# Reading a nanobody's grip on RsfS, one mutation at a time

The target is ribosomal silencing factor RsfS from Petrotogaceae, and the binder is a nanobody. Every structure here, and every verdict on binding drawn from one, was computed rather than measured.

Target sequence: MKIKSEEEIFELAKKIYKVIDEKDGINIKVLDMKNSPLLVDYFIIATGNSETHLNAIKEAVVEEFKKNDHQLLYYDRDRITDWIIVDGGSIVVHLFSEKAREFYDLEGLWVESERIKID

Starting nanobody: QVQLVESGGGLVQAGGSLRLSCAASGSISIFLVAGWYRQAPGKQRELVATIKGSGSTNYADSVKGRFTISRDNAKNTVYLQMNSLKPEDTAVYYCRHYYLENYGPAEYWGQGTQVTVSS

Structure prediction before any mutation:
């Protein structure tokens, strides 16, 4: 059993960010969730412009987690059109349509969480 | 599981006020957004007001300046203060809450409460 260090988890979050960016994910945000009541280190939030696009990003994210030997707790397998979750435990990825992102305003719940800039 | 209980409806004279309440109970998770909807006989259900976990609110044009949505986080209760009521506000009012559960939004509806505004 291997437990990733805090530094290794952050490096993985950066890799996931880059994969989403390579798949043309829109408005990608990385939130430092370590001070939240949730047992999560990072949220990664992005927008896709279609069902096909959202699912393409999801597949790339799932593959990147697997490449890094990071066990996933859950991910949406159905072709969901508005909010897709890939739950890596310490890193949780949220992929939204533009309308669902605005409506649910998940990131607005954690106004005080640090937005981390990648690169 | 979450249960929503609505209260505060009734008969009121035009120009009067009512306060609707929508209390959530049960296994409460993370609150995302709530809304009040209304449906008059022979008409489609319409959105009246929303409140997000951030506190951000939005209103239908027909009720702006007269209705106020609010939330008491400690009581898990959402209110709709309705002032300067008009006969056109007559409808069944429904609350709708979304919570973030393990794998996405969970949607809950109240049973509806009748509001009747007489001339």
């Amino acid at each position: 059993m291997k437990i990733k260090s805090e530094e290794e988890i952050f490096e993985l979050a950066k890799k996931i960010y880059k994969v989403i960016d390579e798949k043309d994910g829109i408005n990608i945000k990385v939130l430092d969730m370590k001070n939240s009541p949730l047992l999560v280190d990072y949220f990664i939030i992005a927008t896709g412009n279609s069902e096909t696009h959202l699912n393409a990003i999801k597949e790339a994210v799932v593959e990147e987690f697997k490449k890094n030997d990071h066990q996933l707790l859950y991910y949406d397998r159905d072709r969901i059109t508005d909010w897709i979750i890939v739950d890596g435990g310490s890193i949780v990825v949220h992929l939204f349509s533009e309308k669902a992102r605005e409506f649910y305003d998940l990131e607005g719940l954690w106004v005080e969480s640090e937005r981390i800039k990648i690169d | 599981q979450v249960q929503l209980v609505e209260s505060g409806g009734g008969l009121v004279q035009a120009g009067g006020s009512l306060r609707l309440s929508c209390a959530a109970s049960g296994s409460i998770s993370i609150f995302l957004v709530a809304g009040w909807y209304r449906q008059a006989p022979g008409k489609q259900r319409e959105l009246v007001a929303t409140i997000k976990g951030s506190g951000s609110t939005n209103y239908a044009d027909s009720v702006k300046g007269r209705f106020t949505i609010s939330r008491d986080n400690a009581k898990n209760t959402v209110y709709l203060q309705m002032n300067s009521l008009k006969p056109e506000d007559t409808a069944v009012y429904y609350c709708r809450h979304y919570y973030l559960e393990n794998y996405g939004p969970a949607e809950y509806w109240g049973q509806g409460t009748q509001v009747t505004v007489s001339s």

## 1. Tyr103→Trp

It was Tyr103→Trp, in the binder's third loop (CDR3), whose consequences were tested first: binding was predicted to improve. Tyr103 had packed only against the target's Tyr74. Trp103 instead settled among the target's Leu38, Val40, Phe43, Asp87 and Val92, and hydrogen-bonded to Asp87. The binder's Leu100 also gained contact with the target's Leu106. Tryptophan's larger aromatic surface probably suited this mostly greasy patch. Trp103 was carried forward into the parent.

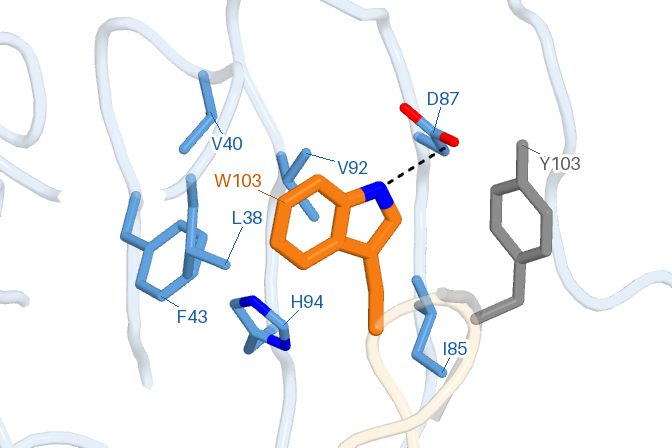
Tyr103→Trp, with the old side chain in gray, the new one in orange and the target's Leu38, Val40, Phe43, Asp87 and Val92 among the residues in blue. In every panel, a dashed line is a polar contact in that particular model; the description keeps to bonds found in a majority of the models.

## 2. Phe31→Tyr/Lys52→Glu/Trp103→Asn/Gly104→Ser

Phe31→Tyr/Lys52→Glu/Trp103→Asn/Gly104→Ser appeared strongly detrimental to predicted binding. In the parent, Lys52 in the second loop (CDR2) hydrogen-bonded to the backbone of the target's Glu102 and packed on Phe103 and Asp105. Trp103 filled its greasy patch, while Phe31 and Gly104 made only glancing contacts. The model could not place this variant reliably, so its new contacts can't be read. One likely problem was Glu52, which put a negative charge where the target already has Glu102 and Asp105. The four mutations were not separated, and the parent stayed unchanged.

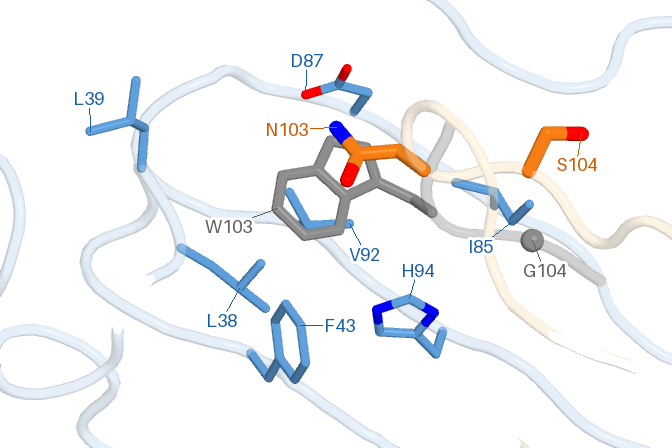
Trp103→Asn and Gly104→Ser laid onto the parent's pose, near the target's Leu38, Phe43, Ile85, Asp87 and Val92.

## 3. Phe31→Leu/Val33→Ile/Tyr98→Ser/Asn102→Tyr

Put simply, Phe31→Leu/Val33→Ile/Tyr98→Ser/Asn102→Tyr was predicted to make this binder stick to the target less tightly. Tyr98, in CDR3, had packed on the target's Phe103 and Tyr104; Ser98 merely brushed Tyr104. Ile33 kept Val33's contact with Phe103, and positions 31 and 102 stayed at the edge of the interface. Elsewhere, the binder's Ser54 lost its hydrogen bond to the target's Asp105, while the binder's Glu107 gained one to Tyr104. Serine's small, polar side chain probably covered too little of the aromatic pair, though four mutations came together. None was kept.

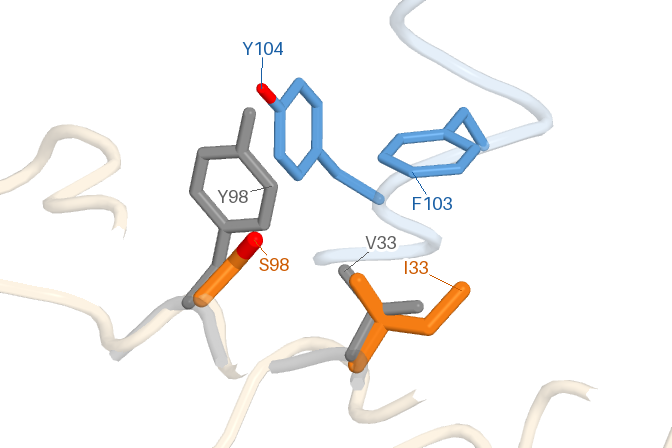
Val33→Ile and Tyr98→Ser beside the target's Phe103 and Tyr104.

## 4. Gly104→Val

It was Gly104→Val, a single CDR3 mutation, whose effect was examined here: predicted binding worsened greatly. Gly104 had only skimmed the target's Trp83 and Ile85, and Val104 touched nothing steadily. The larger cost lay with its neighbors. The binder's Leu100 lost the target's Leu106, Trp103 lost Leu38 and Pro105 lost Tyr104. New packing by Leu32, Val33 and Ser54 did not make up for it. Valine's added bulk may have disturbed a tightly fitted loop. Gly104 remained.

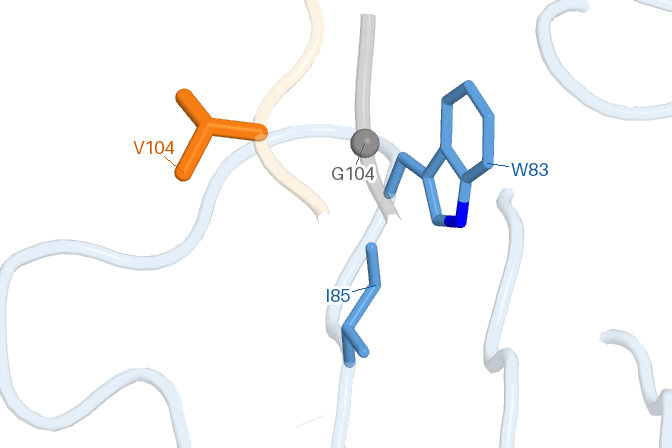
Gly104→Val near the target's Trp83 and Ile85.

## 5. Lys52→Tyr/Tyr98→Phe/Leu100→Tyr/Pro105→Arg

Lys52→Tyr/Tyr98→Phe/Leu100→Tyr/Pro105→Arg appeared highly detrimental to binding, according to the prediction. The parent's Leu100 packed on the target's Trp83 and Leu106, and its Pro105 on Trp83 and Tyr104. Lys52 and Tyr98 held the neighboring stretch from Glu102 to Asp105. With all four changed, no dependable placement emerged. Arg105 may have been a poor match, since it set a charged chain against an aromatic surface, but the blame can't be divided among the four. The parent was retained.

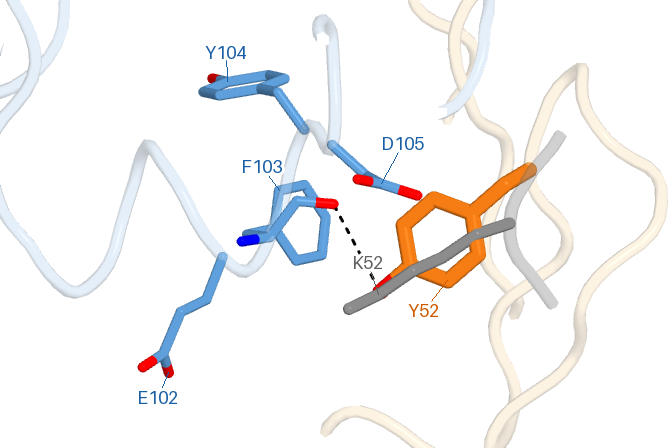
Lys52→Tyr near the target's Glu102, Phe103, Tyr104 and Asp105.

## 6. Tyr98→Asn/Leu100→Trp

Put simply, Tyr98→Asn/Leu100→Trp was predicted to make this binder stick to the target far less tightly. Tyr98 had covered the target's Phe103 and Tyr104, and Leu100 had packed on Trp83 and Leu106. The variant's pose was too uncertain to show what replaced those contacts. Asparagine has no aromatic ring to lay against Phe103 and Tyr104, a plausible part of the loss; the share due to Trp100 is unknown. Both original residues stayed.

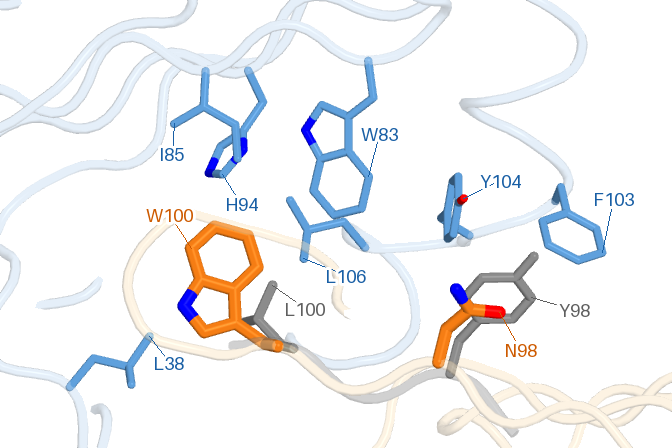
Tyr98→Asn and Leu100→Trp among the target's Trp83, Phe103, Tyr104 and Leu106.

## 7. Thr50→Ile

It was Thr50→Ile, in CDR2, whose consequences came next: binding was predicted to worsen. Both Thr50 and Ile50 only grazed the target's Phe103. Elsewhere, the binder's Val33 gained packing on Tyr104 and Ser54 gained packing on Gly108. The contacts therefore give no explanation for the decline. The parent kept Thr50.

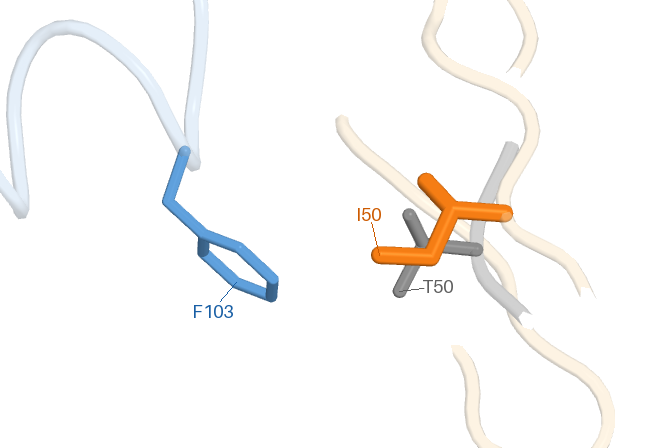
Thr50→Ile beside the target's Phe103.

## 8. Pro105→Ile

Pro105→Ile appeared severely detrimental to predicted binding. Pro105 had packed on the target's Trp83 and Tyr104 near the end of CDR3. Ile105 is also greasy, yet the variant could not be positioned with confidence. Greasiness alone was evidently not enough. Proline's ring stiffens the backbone, and losing that restraint may have mattered. Pro105 stayed in place.

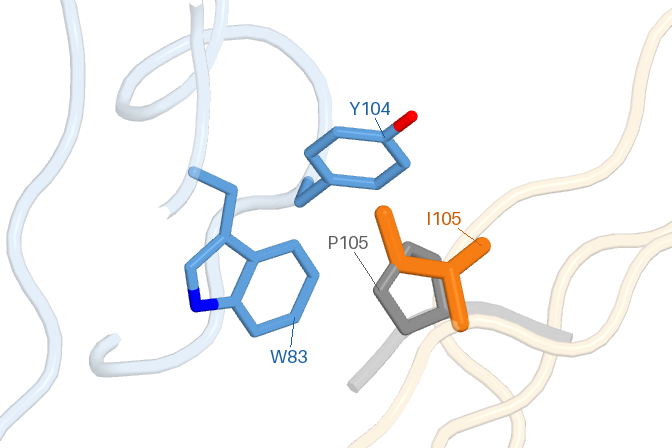
Pro105→Ile beside the target's Trp83 and Tyr104.

## 9. Tyr98→Ile/Leu100→Arg/Trp103→Leu/Pro105→Tyr

Put simply, Tyr98→Ile/Leu100→Arg/Trp103→Leu/Pro105→Tyr was predicted to make this binder stick to the target much less tightly. These four CDR3 residues supplied much of the parent's packing, from the target's Leu38 and Val40 across Trp83 to Tyr104. The new arrangement could not be modelled reliably. Leu103 is greasy but lacks tryptophan's aromatic surface and its ability to hydrogen-bond to Asp87, which probably hurt. The other three changes remain entangled with it, and none was adopted.

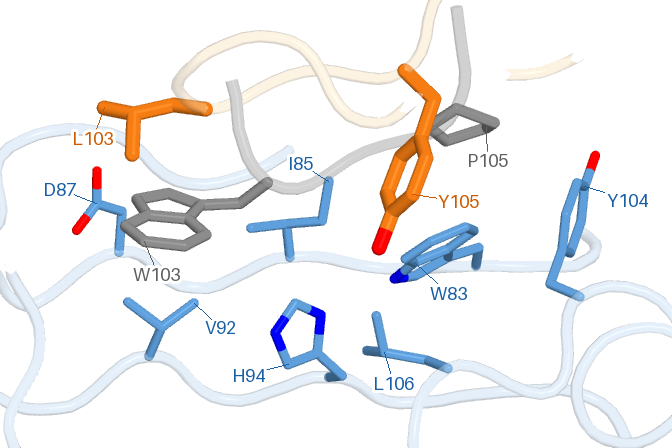
Trp103→Leu and Pro105→Tyr laid onto the parent's pose, with the target's Trp83, Ile85, Asp87, Val92 and Tyr104 nearby.

## 10. Phe31→Trp/Gly104→Asp

It was Phe31→Trp/Gly104→Asp whose effect was assessed here: predicted binding worsened. Trp31 skimmed the target's Leu109 just as Phe31 had. Asp104 lost Gly104's light touch on Trp83 and Ile85. The binder's Leu100, Trp103 and Pro105 again lost contacts with Leu106, Leu38 and Tyr104 respectively, although Trp103 gained His94. As with valine, a side chain at position 104 may have crowded the loop, but Trp31 can't be cleared of blame. The parent was unchanged.

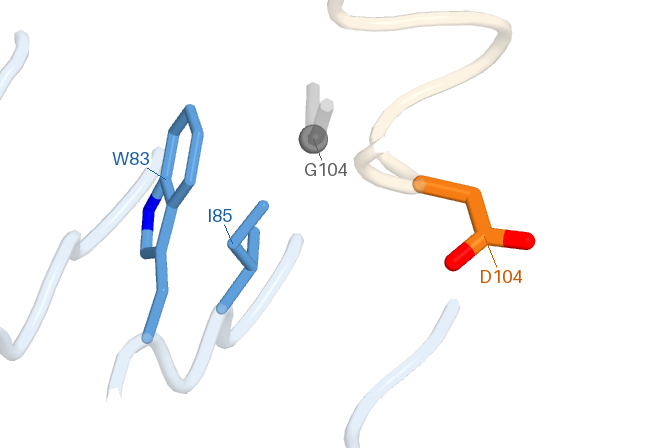
Gly104→Asp near the target's Trp83 and Ile85.

## 11. Ser56→Arg/Asn58→Asp/Trp103→Tyr/Ala106→Ser

Ser56→Arg/Asn58→Asp/Trp103→Tyr/Ala106→Ser appeared detrimental to binding in the prediction. Arg56 formed a salt bridge with the target's Glu102 and a hydrogen bond to its backbone, where Ser56 had made no steady contact. Tyr103 kept the hydrogen bond to Asp87 but lost Leu38, Val40, Phe43 and Val92, packing instead on Tyr74, Ile85 and Asp87. Positions 58 and 106 touched nothing before or after. Tyrosine's smaller aromatic surface may have cost more than the new charge pairing returned. The parent kept all four of its residues.

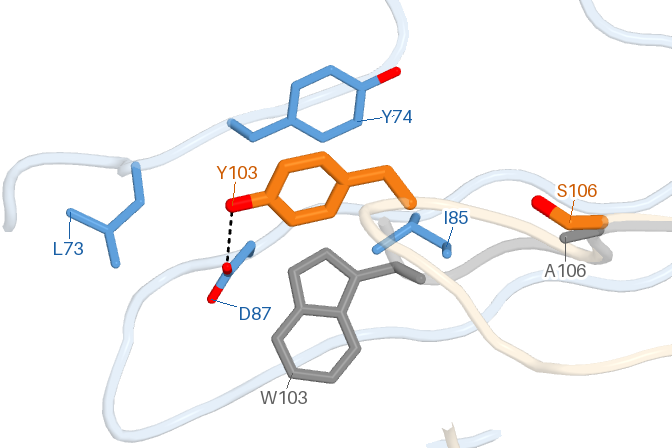
Trp103→Tyr and Ala106→Ser, with the target's Leu73, Tyr74, Ile85 and Asp87.

## 12. Gly53→Arg/Ser54→Phe/Leu100→Phe/Asn102→Glu

Put simply, Gly53→Arg/Ser54→Phe/Leu100→Phe/Asn102→Glu was predicted to make this binder stick to the target far less tightly. Ser54 had hydrogen-bonded to the target's Asp105, and Leu100 had packed on Trp83 and Leu106. Gly53 and Asn102 had been peripheral. No trustworthy pose was found for the variant. Phe54 has no polar group in its side chain to replace serine's, a possible contributor among four unseparated changes. All were dropped.

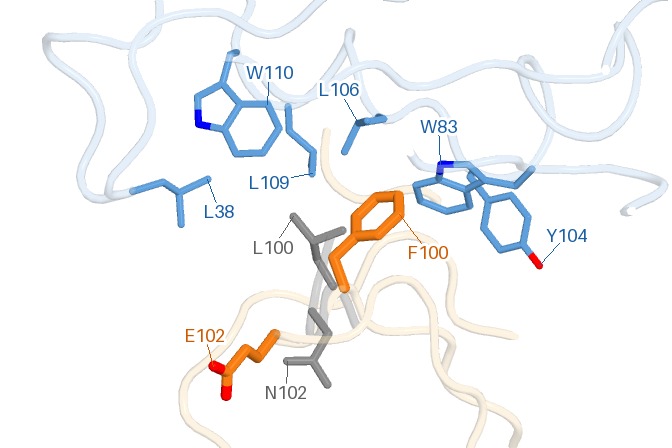
Leu100→Phe and Asn102→Glu laid onto the parent's pose, near the target's Leu38, Trp83, Tyr104 and Leu106.

## 13. Lys52→Gly

It was Lys52→Gly, made alone, whose consequences were tested here: binding was predicted to worsen. Lys52 had hydrogen-bonded to the backbone of the target's Glu102 and packed on Phe103 and Asp105. Gly52 made no steady contact at all. With no side chain to span the gap, glycine probably gave up both the bond and the packing. Lys52 was retained.

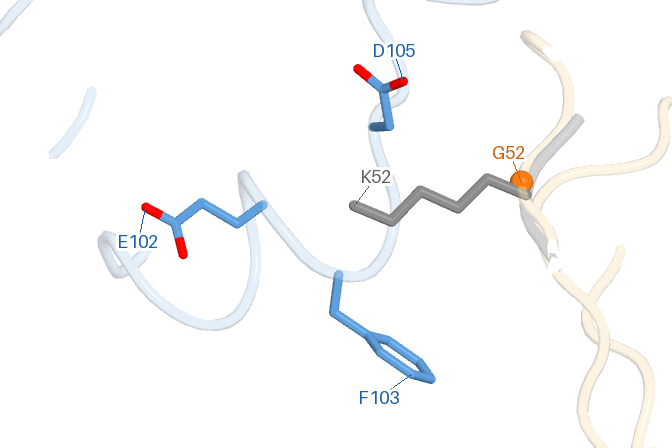
Lys52→Gly beside the target's Glu102, Phe103 and Asp105.

## 14. Asn58→Asp/Tyr98→Trp

Asn58→Asp/Tyr98→Trp appeared beneficial to predicted binding. Trp98 packed on the target's Phe103 and Tyr104, as Tyr98 had, and the binder's Val33 gained contact with Tyr104. Lys52 lost its packing on Asp105. Position 58 touched nothing in either version. Tryptophan's broader aromatic surface may have covered the pair better, but the two mutations were not tested apart. Both entered the parent, alongside Trp103.

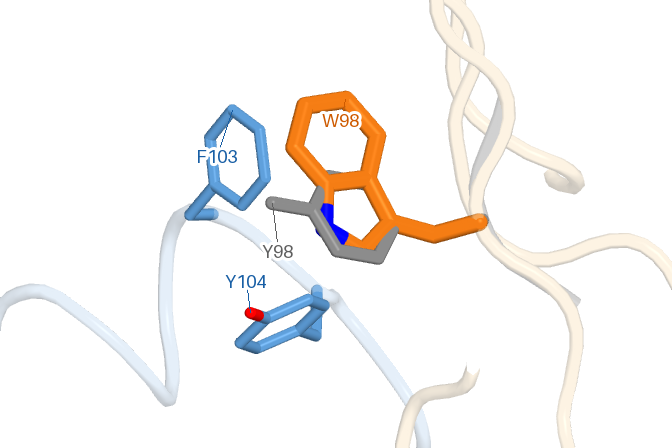
Tyr98→Trp against the target's Phe103 and Tyr104.

## 15. Phe31→Leu/Ser56→Ile/Thr57→Ile/Ala106→Ser

Put simply, Phe31→Leu/Ser56→Ile/Thr57→Ile/Ala106→Ser was predicted to make this binder stick to the target more tightly. The mutated residues themselves did little: Leu31 still grazed the target's Leu109, Ile56 lightly met Asp105, and positions 57 and 106 made no steady contact. Around them, the binder's Ile30 gained Leu109, Leu32 gained Tyr104, and Lys52 moved its hydrogen bond from the backbone of Glu102 to that of Phe103. The contacts don't show which mutation mattered. All four joined the parent.

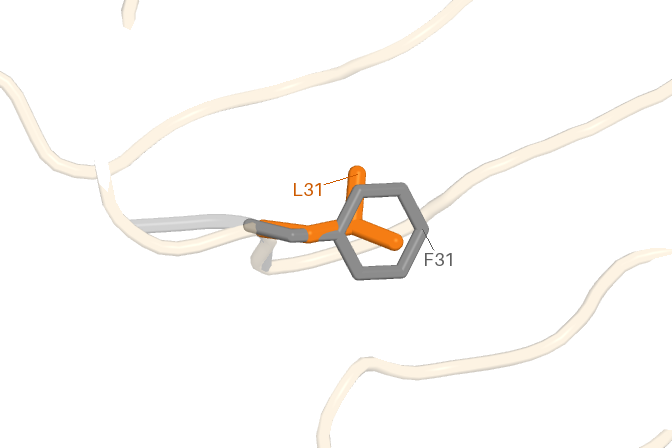
Phe31→Leu, with no target residue close enough to be drawn.

## 16. Ser54→Asn/Ile56→His/Trp98→Val/Asn102→Glu

It was Ser54→Asn/Ile56→His/Trp98→Val/Asn102→Glu whose effect was examined next: predicted binding worsened greatly. Asn54 kept the hydrogen bond to the target's Asp105 and added one to the backbone of Gly108. But the whole pose shifted. Val98 kept Tyr104 and met Ile80 but lost Phe103, while Leu100 lost Trp83 and Leu106, and Trp103 lost Leu38. His56 lost its light contact, and Glu102 brushed the target's Asp87. Valine's small, non-aromatic side chain may have been a weak substitute for Trp98, though the mutations came as a group. The parent stood.

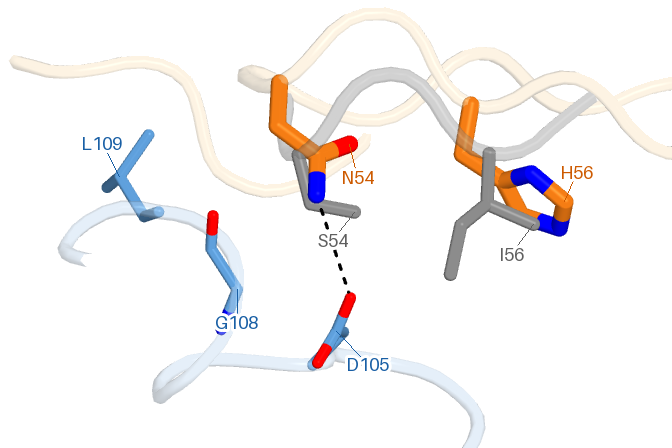
Ser54→Asn and Ile56→His near the target's Asp105, Gly108 and Leu109.

## 17. Pro105→Tyr

Pro105→Tyr appeared strongly detrimental to binding, as predicted from the model. Tyr105 still packed on the target's Trp83 and Tyr104, and even gained a hydrogen bond to Tyr104. Meanwhile, the binder's Trp103 lost Leu38, Val40 and Phe43 and turned up against Tyr74. A bulky tyrosine without proline's stiffness may have disturbed the loop that positions Trp103. Pro105 was kept.

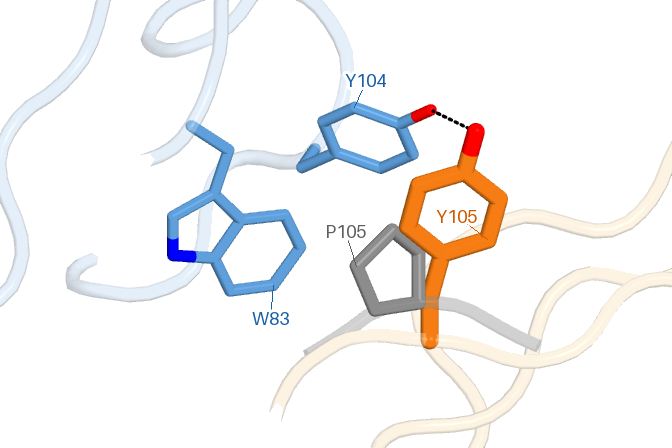
Pro105→Tyr beside the target's Trp83 and Tyr104.

## 18. Leu32→Ile/Glu101→Thr

Put simply, Leu32→Ile/Glu101→Thr was predicted to make this binder stick to the target far less tightly. Leu32, in CDR1, had packed on the target's Trp83 and Tyr104, whereas Glu101 had made no steady contact. The variant had no reliable pose, so the contacts cannot explain the result. Leucine and isoleucine are equally greasy and differ only in shape, and the pair was not split. Neither mutation was accepted.

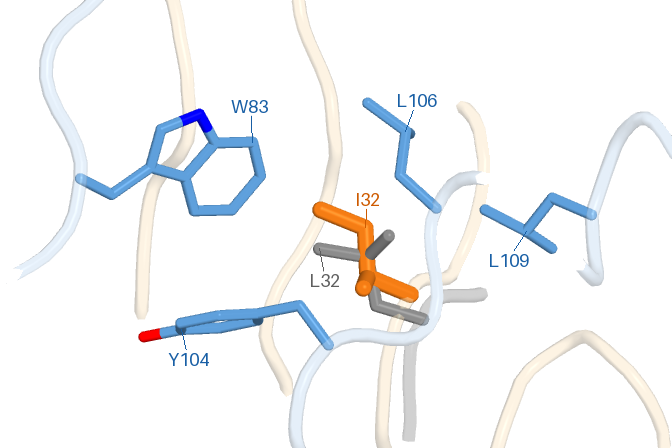
Leu32→Ile near the target's Trp83, Tyr104, Leu106 and Leu109.

The overall best was therefore the variant from the fifteenth trial, carrying Trp103, Asp58, Trp98, Leu31, Ile56, Ile57 and Ser106. It was predicted to bind far better than the starting nanobody.

Final nanobody: QVQLVESGGGLVQAGGSLRLSCAASGSISILLVAGWYRQAPGKQRELVATIKGSGIIDYADSVKGRFTISRDNAKNTVYLQMNSLKPEDTAVYYCRHWYLENWGPSEYWGQGTQVTVSS

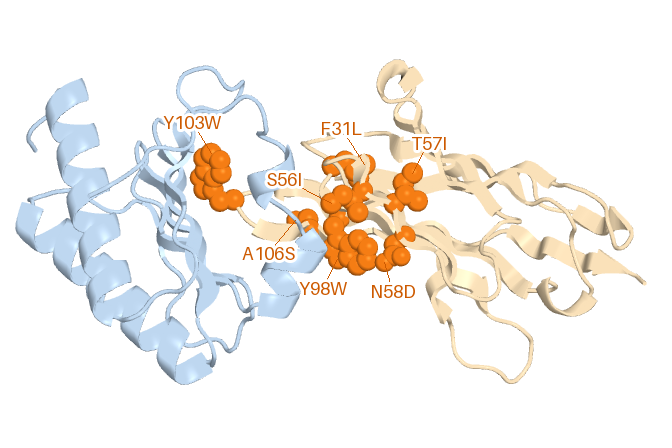
The final complex, with the target in pale blue, the binder in pale orange and the side chains that differ from the start as orange spheres.

## What this target wants from a binder

The predictions favor a broad aromatic and greasy surface, anchored by a few polar contacts. The clearest lesson is at binder position 103, where tryptophan alone improved on tyrosine by reaching the target's Leu38, Val40, Phe43 and Val92 while bonding to Asp87. Position 98 faces Phe103 and Tyr104 and seems to favor a large aromatic, with tryptophan in the best design; smaller or non-aromatic replacements all accompanied losses, but always alongside other mutations.

Keep Pro105: isoleucine and tyrosine each failed there alone, even though tyrosine preserved the local contacts. Keep Gly104 too, since valine alone was costly. Leucine looks safest at positions 32 and 100, against Trp83 and its neighbors, though its replacements were tested only in combinations.

In CDR2, position 52 needs a long side chain that can hydrogen-bond to the target's backbone, and lysine does this; glycine alone weakened predicted binding. Ser54 offers a useful polar contact with Asp105, and Thr50 is best left alone, for reasons the contacts don't reveal. Avoid adding negative charge near Glu102 and Asp105, a caution that rests on chemistry more than on an isolated test. Finally, a new hydrogen bond or salt bridge is no bargain if Trp103 loses its packing.